# A helical minibinder against Bradyrhizobium DNA ligase

The starting design is a 72-residue, three-helix minibinder that rests its first two helices against the ATP-dependent DNA ligase of Bradyrhizobium, in a sequence that may represent just one domain of the enzyme. All structures and binding effects here are computed: presumably fair estimates, but not measurements.

Target sequence: MFEHAAKLNFEGIISKNAQAPYRSDRNEGWWKIKTVQKGKFPVIGFIKDPTGVAALYLGKREGKDLVYMGKVGTGWSRTVSSQIRKQLDTVVSPKSKLTKPIKKPKATWVEPMFFADVEYRDITSEGLLRQSSFKGLKRK

Starting binder: DQLERDYFYVRDQLQKMAAEGLDSEYYEDQMFDVYSLYEEALSNPQSRQKLRRYRRRLKRLLRQILRRRRQQ

The predicted pose of the binder on its target:
């Protein structure tokens, strides 16, 4: 028959860490280093998770082109994630609207009708958002 | 179900890491990989290997996130 001990390891990790103290004061020493950029970018696709989205794929209009700008994978609660999913499900497209398609086999592509407000650290030399965080979704 | 609850518990920890101003990008990428294993485990519910792989990767990710949040 099966080993029974393997099923319990995950819950043991959760229980031990649920009561460990968190010190917020270590974040206060670097307020001047915490420079954030803000942007609003069309959503061109998303990754599903059980009740919402695991990530959003973002674009940017550059002349006639719709250029890939990277992804955002944090910044929403489970409830907000579900709300994002419901809105994006209304504009699903069979193919990417990016001028140069990207290989994301688990992506659900959308018409770029919704815009994500994001905060991010910078943009790489390849033109991708770095350390982005979701702040809101708006229809254009 | 328990697979879904575990996934969302770890995802919540990732969101807290980001809200605390910590760089979460590495862990976001790991979470994407773990979600792929979750989907594989659901597609093959009789495969203990896929389920074990998912749970192992999820536990490792959780430990890494919690360690990073508690450093300093």
């Amino acid at each position: 028959m099966f080993e029974h001990a393997a099923k319990l390891n995950f819950e043991g990790i959760i229980s031990k860490n649920a009561q460990a103290p968190y010190r917020s004061d270590r974040n206060e020493g670097w307020w001047k280093i915490k420079t954030v950029q803000k942007g609003k970018f069309p959503v061109i696709g998303f990754i599903k998770d059980p009740t919402g989205v695991a990530a959003l794929y973002l674009g940017k209009r550059e002349g006639k082109d719709l250029v890939y700008m990277g992804k955002v994978g944090t910044g929403w609660s489970r409830t907000v994630s579900s709300q994002i999913r419901k809105q994006l499900d209304t504009v699903v497209s069979p193919k990417s609207k990016l001028t140069k398609p990207i290989k994301k086999p688990k992506a659900t592509w959308v018409e770029p009708m919704f815009f994500a407000d994001v905060e991010y650290r910078d943009i790489t030399s390849e033109g991708l958002l770095r350390q982005s965080s979701f702040k809101g979704l708006k229809r254009k | 179900d328990q697979l879904e609850r575990d996934y969302f518990y770890v995802r919540d920890q990732l969101q807290k890491m980001a809200a605390e101003g910590l760089d979460s990008e590495y862990y976001e990428d790991q979470m994407f990989d773990v979600y792929s294993l979750y989907e594989e485990a659901l597609s093959n519910p009789q495969s203990r290997q896929k389920l074990r792989r998912y749970r192992r990767r999820l536990k490792r990710l959780l430990r890494q996130i919690l360690r990073r949040r508690r450093q300093q």

The binder's Tyr7, Phe8, Tyr35 and Tyr38 gather around the target's Asp49–Thr51 loop, while its Arg11 and Gln15 hydrogen-bond to the backbone of the target's Gly73–Trp76 loop. On helix 2, binder Asp29 and Glu39 form salt bridges with target Lys71 and Lys106, respectively. Each variant alters one binder residue in the baseline, the best design up to that point, and only improvements are carried forward.

## Helix 3 and the target's glycine-rich loop

R69Y replaces an arginine on helix 3 that has no steady contact with the target. Should it be adopted, the target is predicted to be held more weakly. The tyrosine finds no partner either, but the binder shifts and its Leu14 leaves target Thr74. Local contacts do not explain the loss.

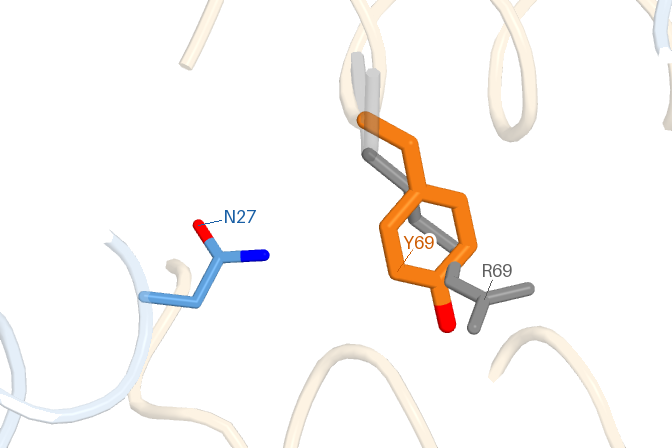
R69Y near target Asn27, with the old side chain in gray, the new one in orange and the target residue in blue. Dashes in these pictures mark polar contacts in a single prediction; some don't hold up in repeat predictions, and the text doesn't count them.

Q15Y alters the helix 1 glutamine that lies against target Thr74 and hydrogen-bonds to the backbone of Gly75 and Trp76. The variant's modelled grip loosens greatly. No reliable bound arrangement emerges, probably because a bulky ring cannot reproduce the bonds that a slender amide makes with this loop.

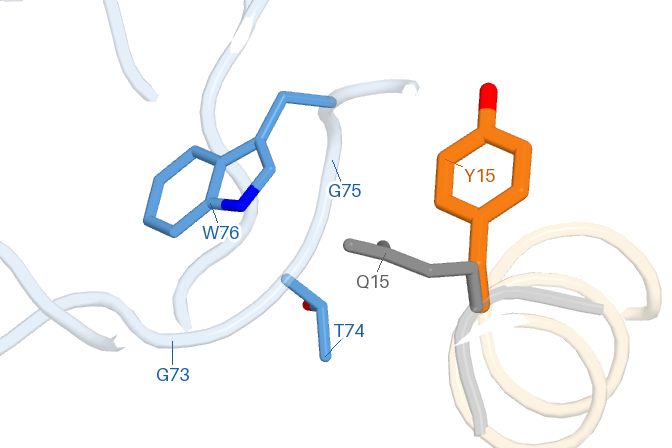
Q15Y laid onto the baseline pose, beside target Gly73, Thr74, Gly75 and Trp76.

L58V shortens a helix 3 leucine with no lasting target contact. The change is predicted to be about neutral for binding. Valine is also unengaged, and a shift in pose brings offsetting differences: binder Tyr7 and Arg11 gain polar contacts with target Asp49, while binder Phe8 leaves that residue and binder Glu25 loses its hydrogen bond to target Gln131.

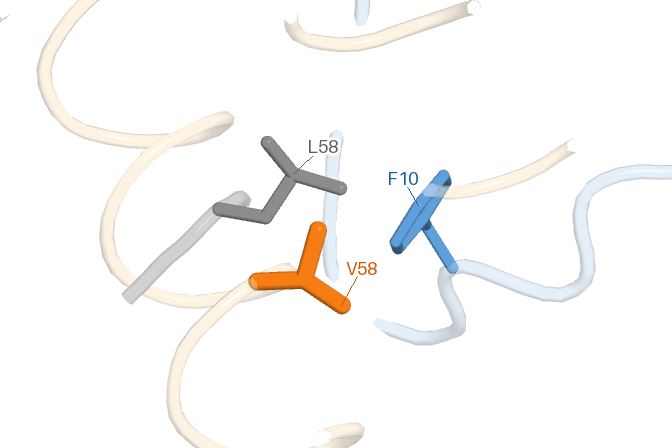
L58V, shown with target Phe10.

## Along helices 1 and 2

Y35E replaces the helix 2 tyrosine that rests on target Lys48, Asp49 and Pro50. The binder with Y35E is a far weaker predicted hit than the baseline. It has no well-defined placement, plausibly because the change removes packing surface and brings a negative charge close to target Asp49.

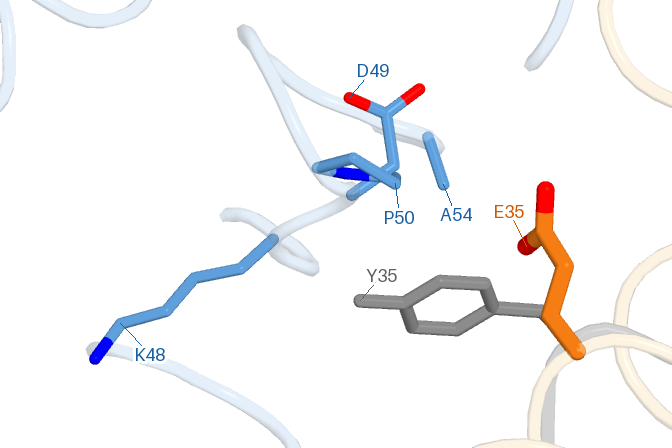
Y35E laid onto the baseline pose, with target Lys48, Asp49, Pro50 and Ala54.

One turn away, F32H changes the ring that leans on target Ile47. After F32H, the binder is expected to show a large loss in affinity. Its position on the target becomes uncertain, suggesting that this baseline depends on a nonpolar contact that the more polar histidine supplies poorly.

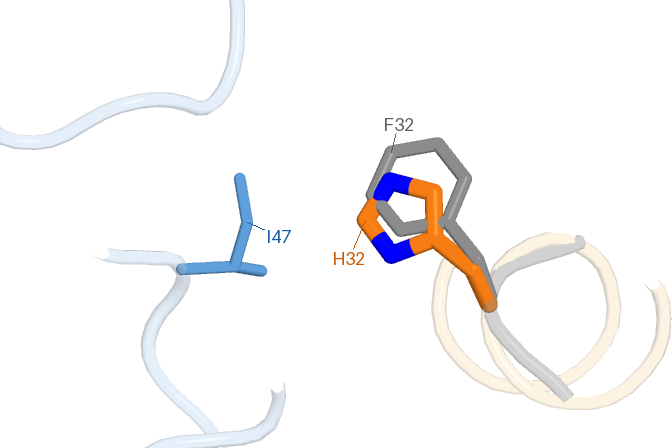
F32H laid onto the baseline pose, next to target Ile47.

D6M replaces a helix 1 aspartate that lacks a regular target partner. Should it be adopted, the target is expected to be held about equally tightly. Methionine makes no steady contact, and the binder shifts: its Tyr7, Asp12 and Gln15 gain interactions while its Phe8 and Glu25 lose some, apparently an even trade.

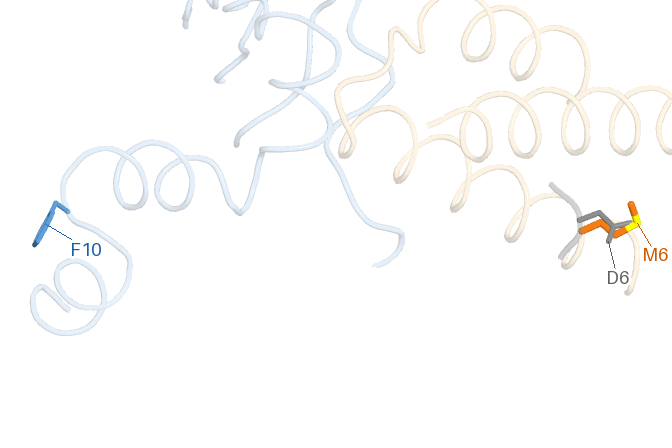
D6M, shown with target Phe10.

E39I removes the helix 2 glutamate that pairs with target Lys106. The variant's computed grip loosens. No dependable pose is found, and a likely reason is that isoleucine offers the lysine neither a countercharge nor a hydrogen bond. The starting design remains the baseline.

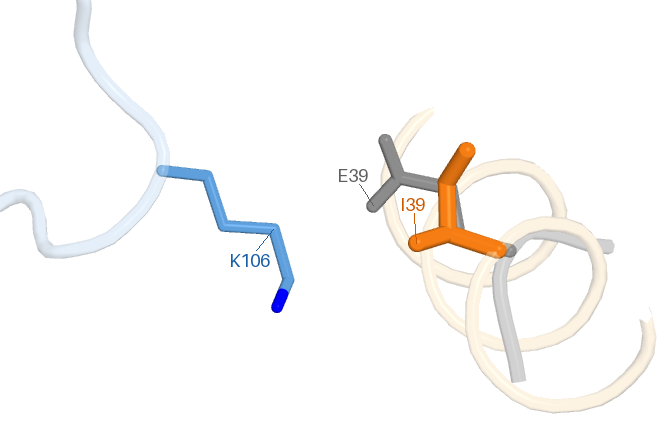
E39I beside target Lys106.

## Around the target's Asp49 loop and Lys71

F8N puts a small amide in place of the helix 1 ring that covers target Asp49, Pro50, Thr51 and Arg78. The change is predicted to help binding, and it enters the baseline. Asparagine still touches target Thr51 and Arg78. Binder Tyr7 gains a hydrogen bond to target Asp49, and binder Arg11 and Asp12 form salt bridges with target Asp49 and Arg78, although binder Leu14 and Glu25 lose interactions. The smaller residue may let its neighbours reach this polar patch.

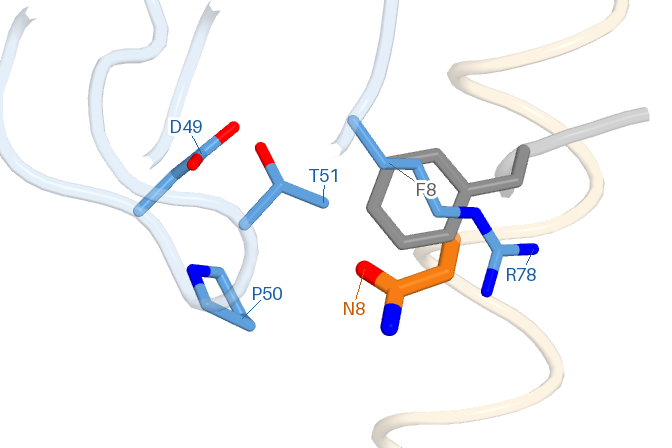
F8N among target Asp49, Pro50, Thr51 and Arg78.

Y35I substitutes a branched aliphatic side chain for the tyrosine lying along target Lys48, Asp49 and Pro50. The binder with Y35I is a far stronger predicted hit, so the baseline now carries F8N and Y35I. Isoleucine sits against target Asp49. Binder Asn8 trades packing on target Thr51 for a hydrogen bond, and binder Asp33 pairs with target Lys106, while binder Arg11 loses its salt bridge and binder Gln15 its packing on target Trp76. A compact nonpolar group may allow both helices to seat better.

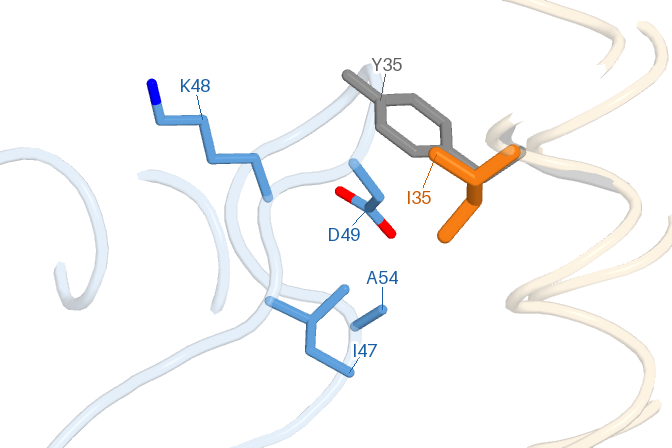
Y35I with the old binder laid onto the new pose, near target Ile47, Lys48, Asp49 and Ala54.

E28Q neutralizes a helix 2 glutamate that pairs with target Lys71 and lies against Gly73 and Thr74. After E28Q, predicted affinity is roughly level with the baseline. Glutamine keeps the packing without the salt bridge, so the charge seems dispensable, perhaps because binder Asp29 also serves that lysine in the baseline.

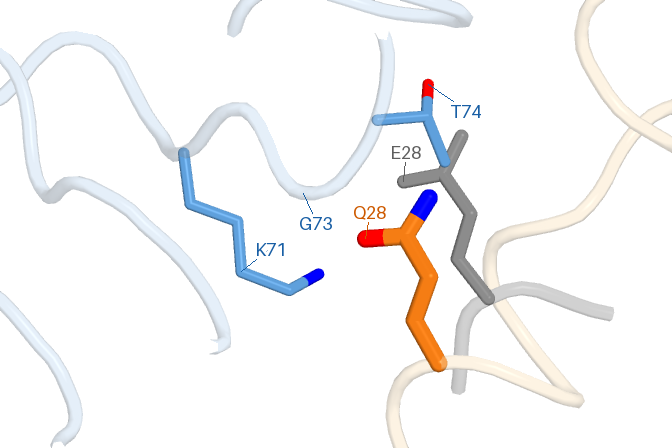
E28Q with target Lys71, Gly73 and Thr74.

I35Q places an amide where isoleucine meets target Asp49. Should it be adopted, the target is predicted to be held far more weakly. Glutamine hydrogen-bonds to target Asp49 and the Lys48 backbone, and binder Gln15 gains contacts. However, binder Asn8 loses its bond to target Thr51, and binder Arg11 exchanges its backbone bonds to target Ala54 and Gly73 for a salt bridge with Asp49. The new polar contacts probably repay neither this disruption nor the cost of stripping water from the amide.

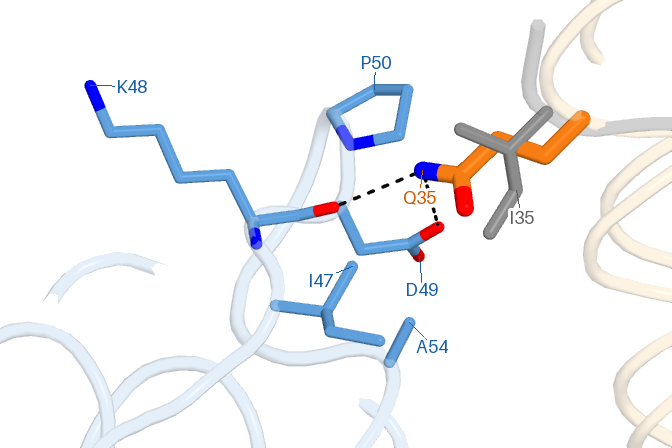
I35Q among target Ile47, Lys48, Asp49, Pro50 and Ala54.

F32H returns on the present baseline, where the phenylalanine touches target Ile47, Ala54, Ala55 and Lys71 and its backbone hydrogen-bonds to target Lys106. The variant's modelled grip neither tightens nor loosens appreciably. Histidine contacts target Ile47, Lys71 and Lys106, while binder Arg11 gives up its backbone bonds and approaches the like-charged target Arg78. The contrast with the earlier F32H suggests that F8N and Y35I leave the interface less reliant on this ring.

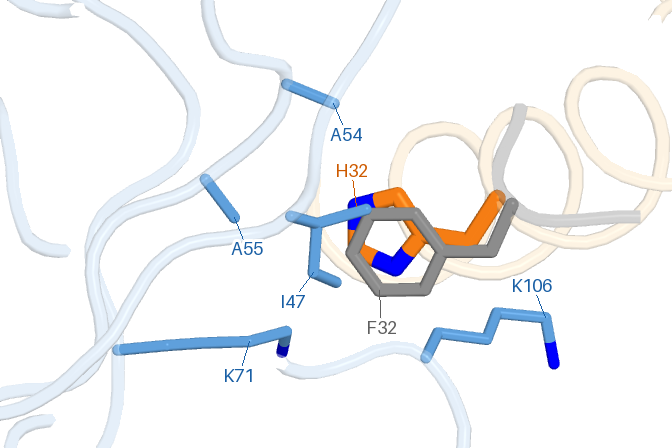
F32H with target Ile47, Ala54, Ala55, Lys71 and Lys106.

## Near the binder's termini

R69D reverses the charge of the helix 3 arginine, which still has no steady target partner. The change is predicted to hurt binding severely. The binder takes a different pose, with the aspartate against target His4. Both replacements at this position remove a positive charge, which may matter, but the contacts do not show why.

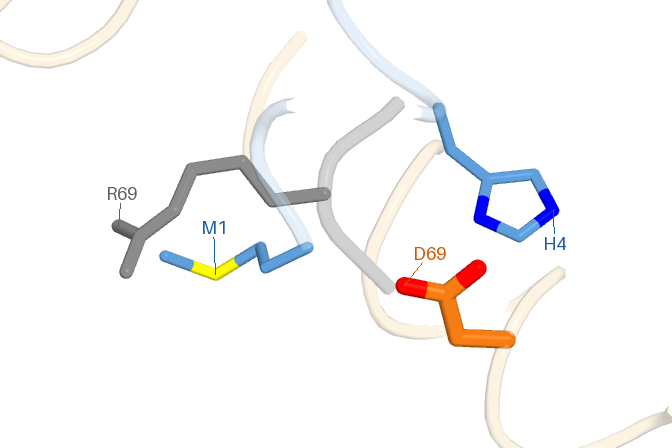
R69D with the old binder laid onto the new pose, near target Met1 and His4.

R5Q removes a charge early in helix 1, at a position with no persistent target contact. The binder with R5Q is a comparable predicted hit to the baseline. Glutamine is equally unengaged, as might be expected outside the interface.

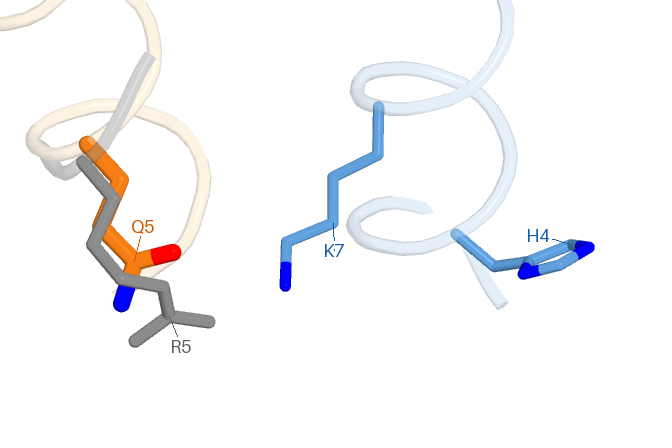
R5Q, shown with target His4 and Lys7.

Y7M replaces the helix 1 tyrosine that hydrogen-bonds to target Asp49 and presses against Asp49 and Pro50. After Y7M, the binder shows a large computed loss in affinity. No convincing complex emerges, presumably because flexible methionine supplies neither the hydroxyl nor the flat ring that suits a proline.

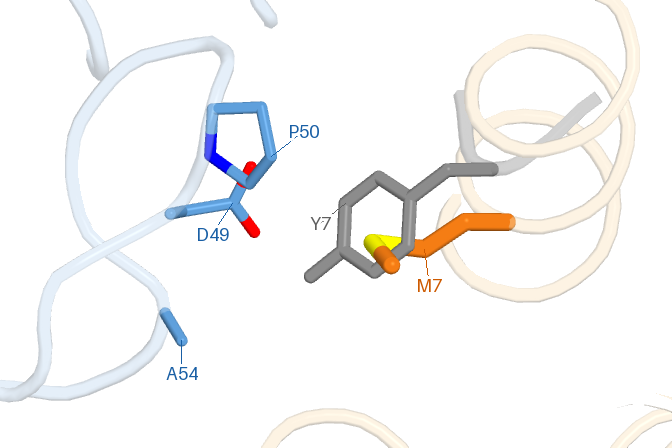
Y7M beside target Asp49, Pro50 and Ala54.

Q72N shortens the binder's C-terminal residue, which only grazes target Arg23. Should it be adopted, the target is predicted to be held about as tightly as before. Asparagine has no stable contact, suggesting that the original touch contributes little.

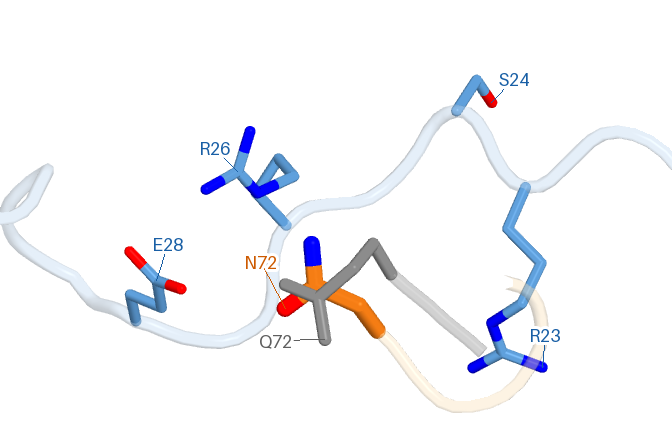
Q72N with target Arg23, Ser24, Arg26 and Glu28.

R70W replaces a helix 3 arginine that rests on target Asn17 and hydrogen-bonds to it. The variant's predicted grip is essentially unchanged. Tryptophan instead lies on target Ala20 and bonds to its backbone, apparently swapping one peripheral attachment for another.

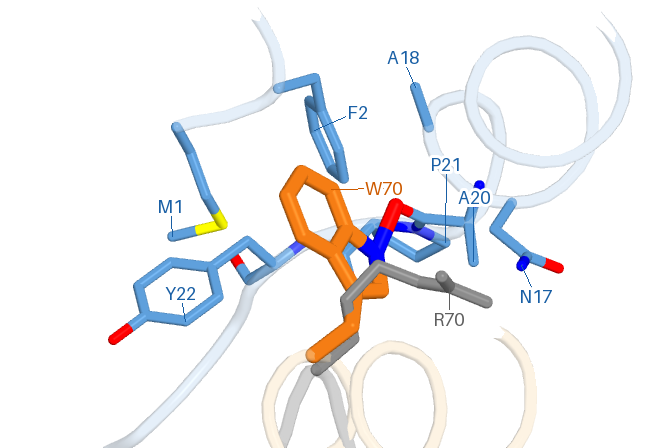
R70W near target residues including Asn17, Ala20, Pro21 and Tyr22.

D6N neutralizes the helix 1 aspartate, which in this baseline touches target Leu8 and Phe10. The change is computed to be about neutral for binding. Asparagine keeps the Phe10 contact, and the pose shifts so that binder Tyr9 and Gln13 hydrogen-bond to target Asn17. Together with D6M, this suggests that position 6 needs no charge.

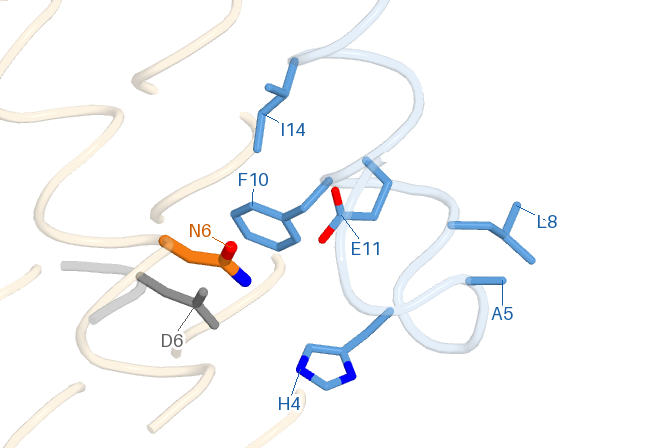
D6N near target residues including Leu8, Phe10 and Ile14.

## The patch between target Ile47 and Lys71

F32E puts a carboxylate in place of the ring that contacts target Ile47, Ala54, Ala55 and Lys71. The binder with F32E is predicted to be a hit on a par with the baseline. Glutamate retains the contact with target Ile47 and the backbone bond to Lys106, and adds a salt bridge to Lys71, while binder Arg11 pairs with target Asp49. Charge pairing may compensate for the lost nonpolar surface.

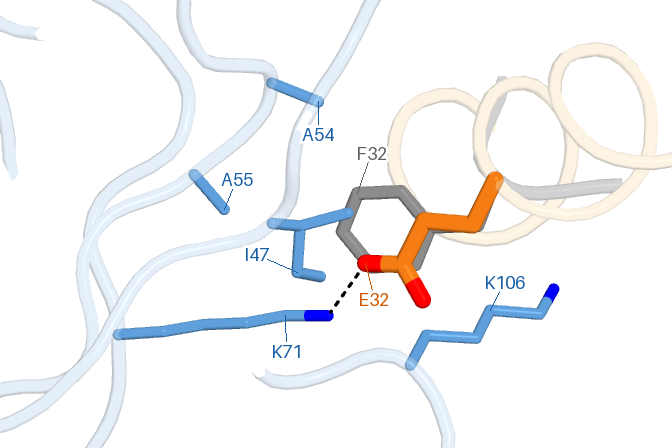
F32E among target Ile47, Ala54, Ala55, Lys71 and Lys106.

## The interface as a whole

The best design carries F8N and Y35I. It is predicted to bind far better than the start, with a well-defined interface in which helix 3 also meets target Asn9, Phe10, Ile13 and Asn17.

Final binder: DQLERDYNYVRDQLQKMAAEGLDSEYYEDQMFDVISLYEEALSNPQSRQKLRRYRRRLKRLLRQILRRRRQQ

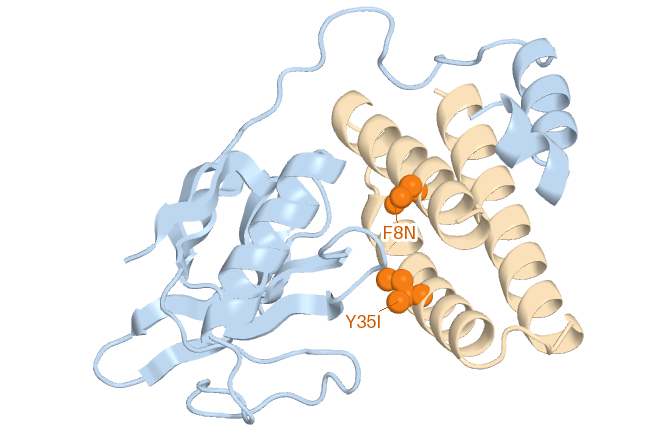
The final complex, with the target in pale blue, the binder in pale orange and the F8N and Y35I side chains as orange spheres.

The predictions favor a binder that fits closely around the target's Asp49–Thr51 loop, with tyrosine at position 7, a small polar residue such as asparagine at 8, and a compact nonpolar one such as isoleucine at 35. They also favor keeping binder Gln15 against the backbone of the target's glycine-rich loop, and acidic residues on helix 2 near target Lys71 and Lys106, although the charge at binder position 28 appears optional.

Binder positions 5, 6, 70 and 72 tolerate the changes tried, while position 32 accepts histidine or glutamate once Asn8 and Ile35 are in place. The predictions disfavor glutamate or glutamine at 35, methionine at 7, tyrosine at 15 and, in the starting design, histidine at 32 or isoleucine at 39. They also favor retaining binder Arg69, even though it makes no steady contact with the target.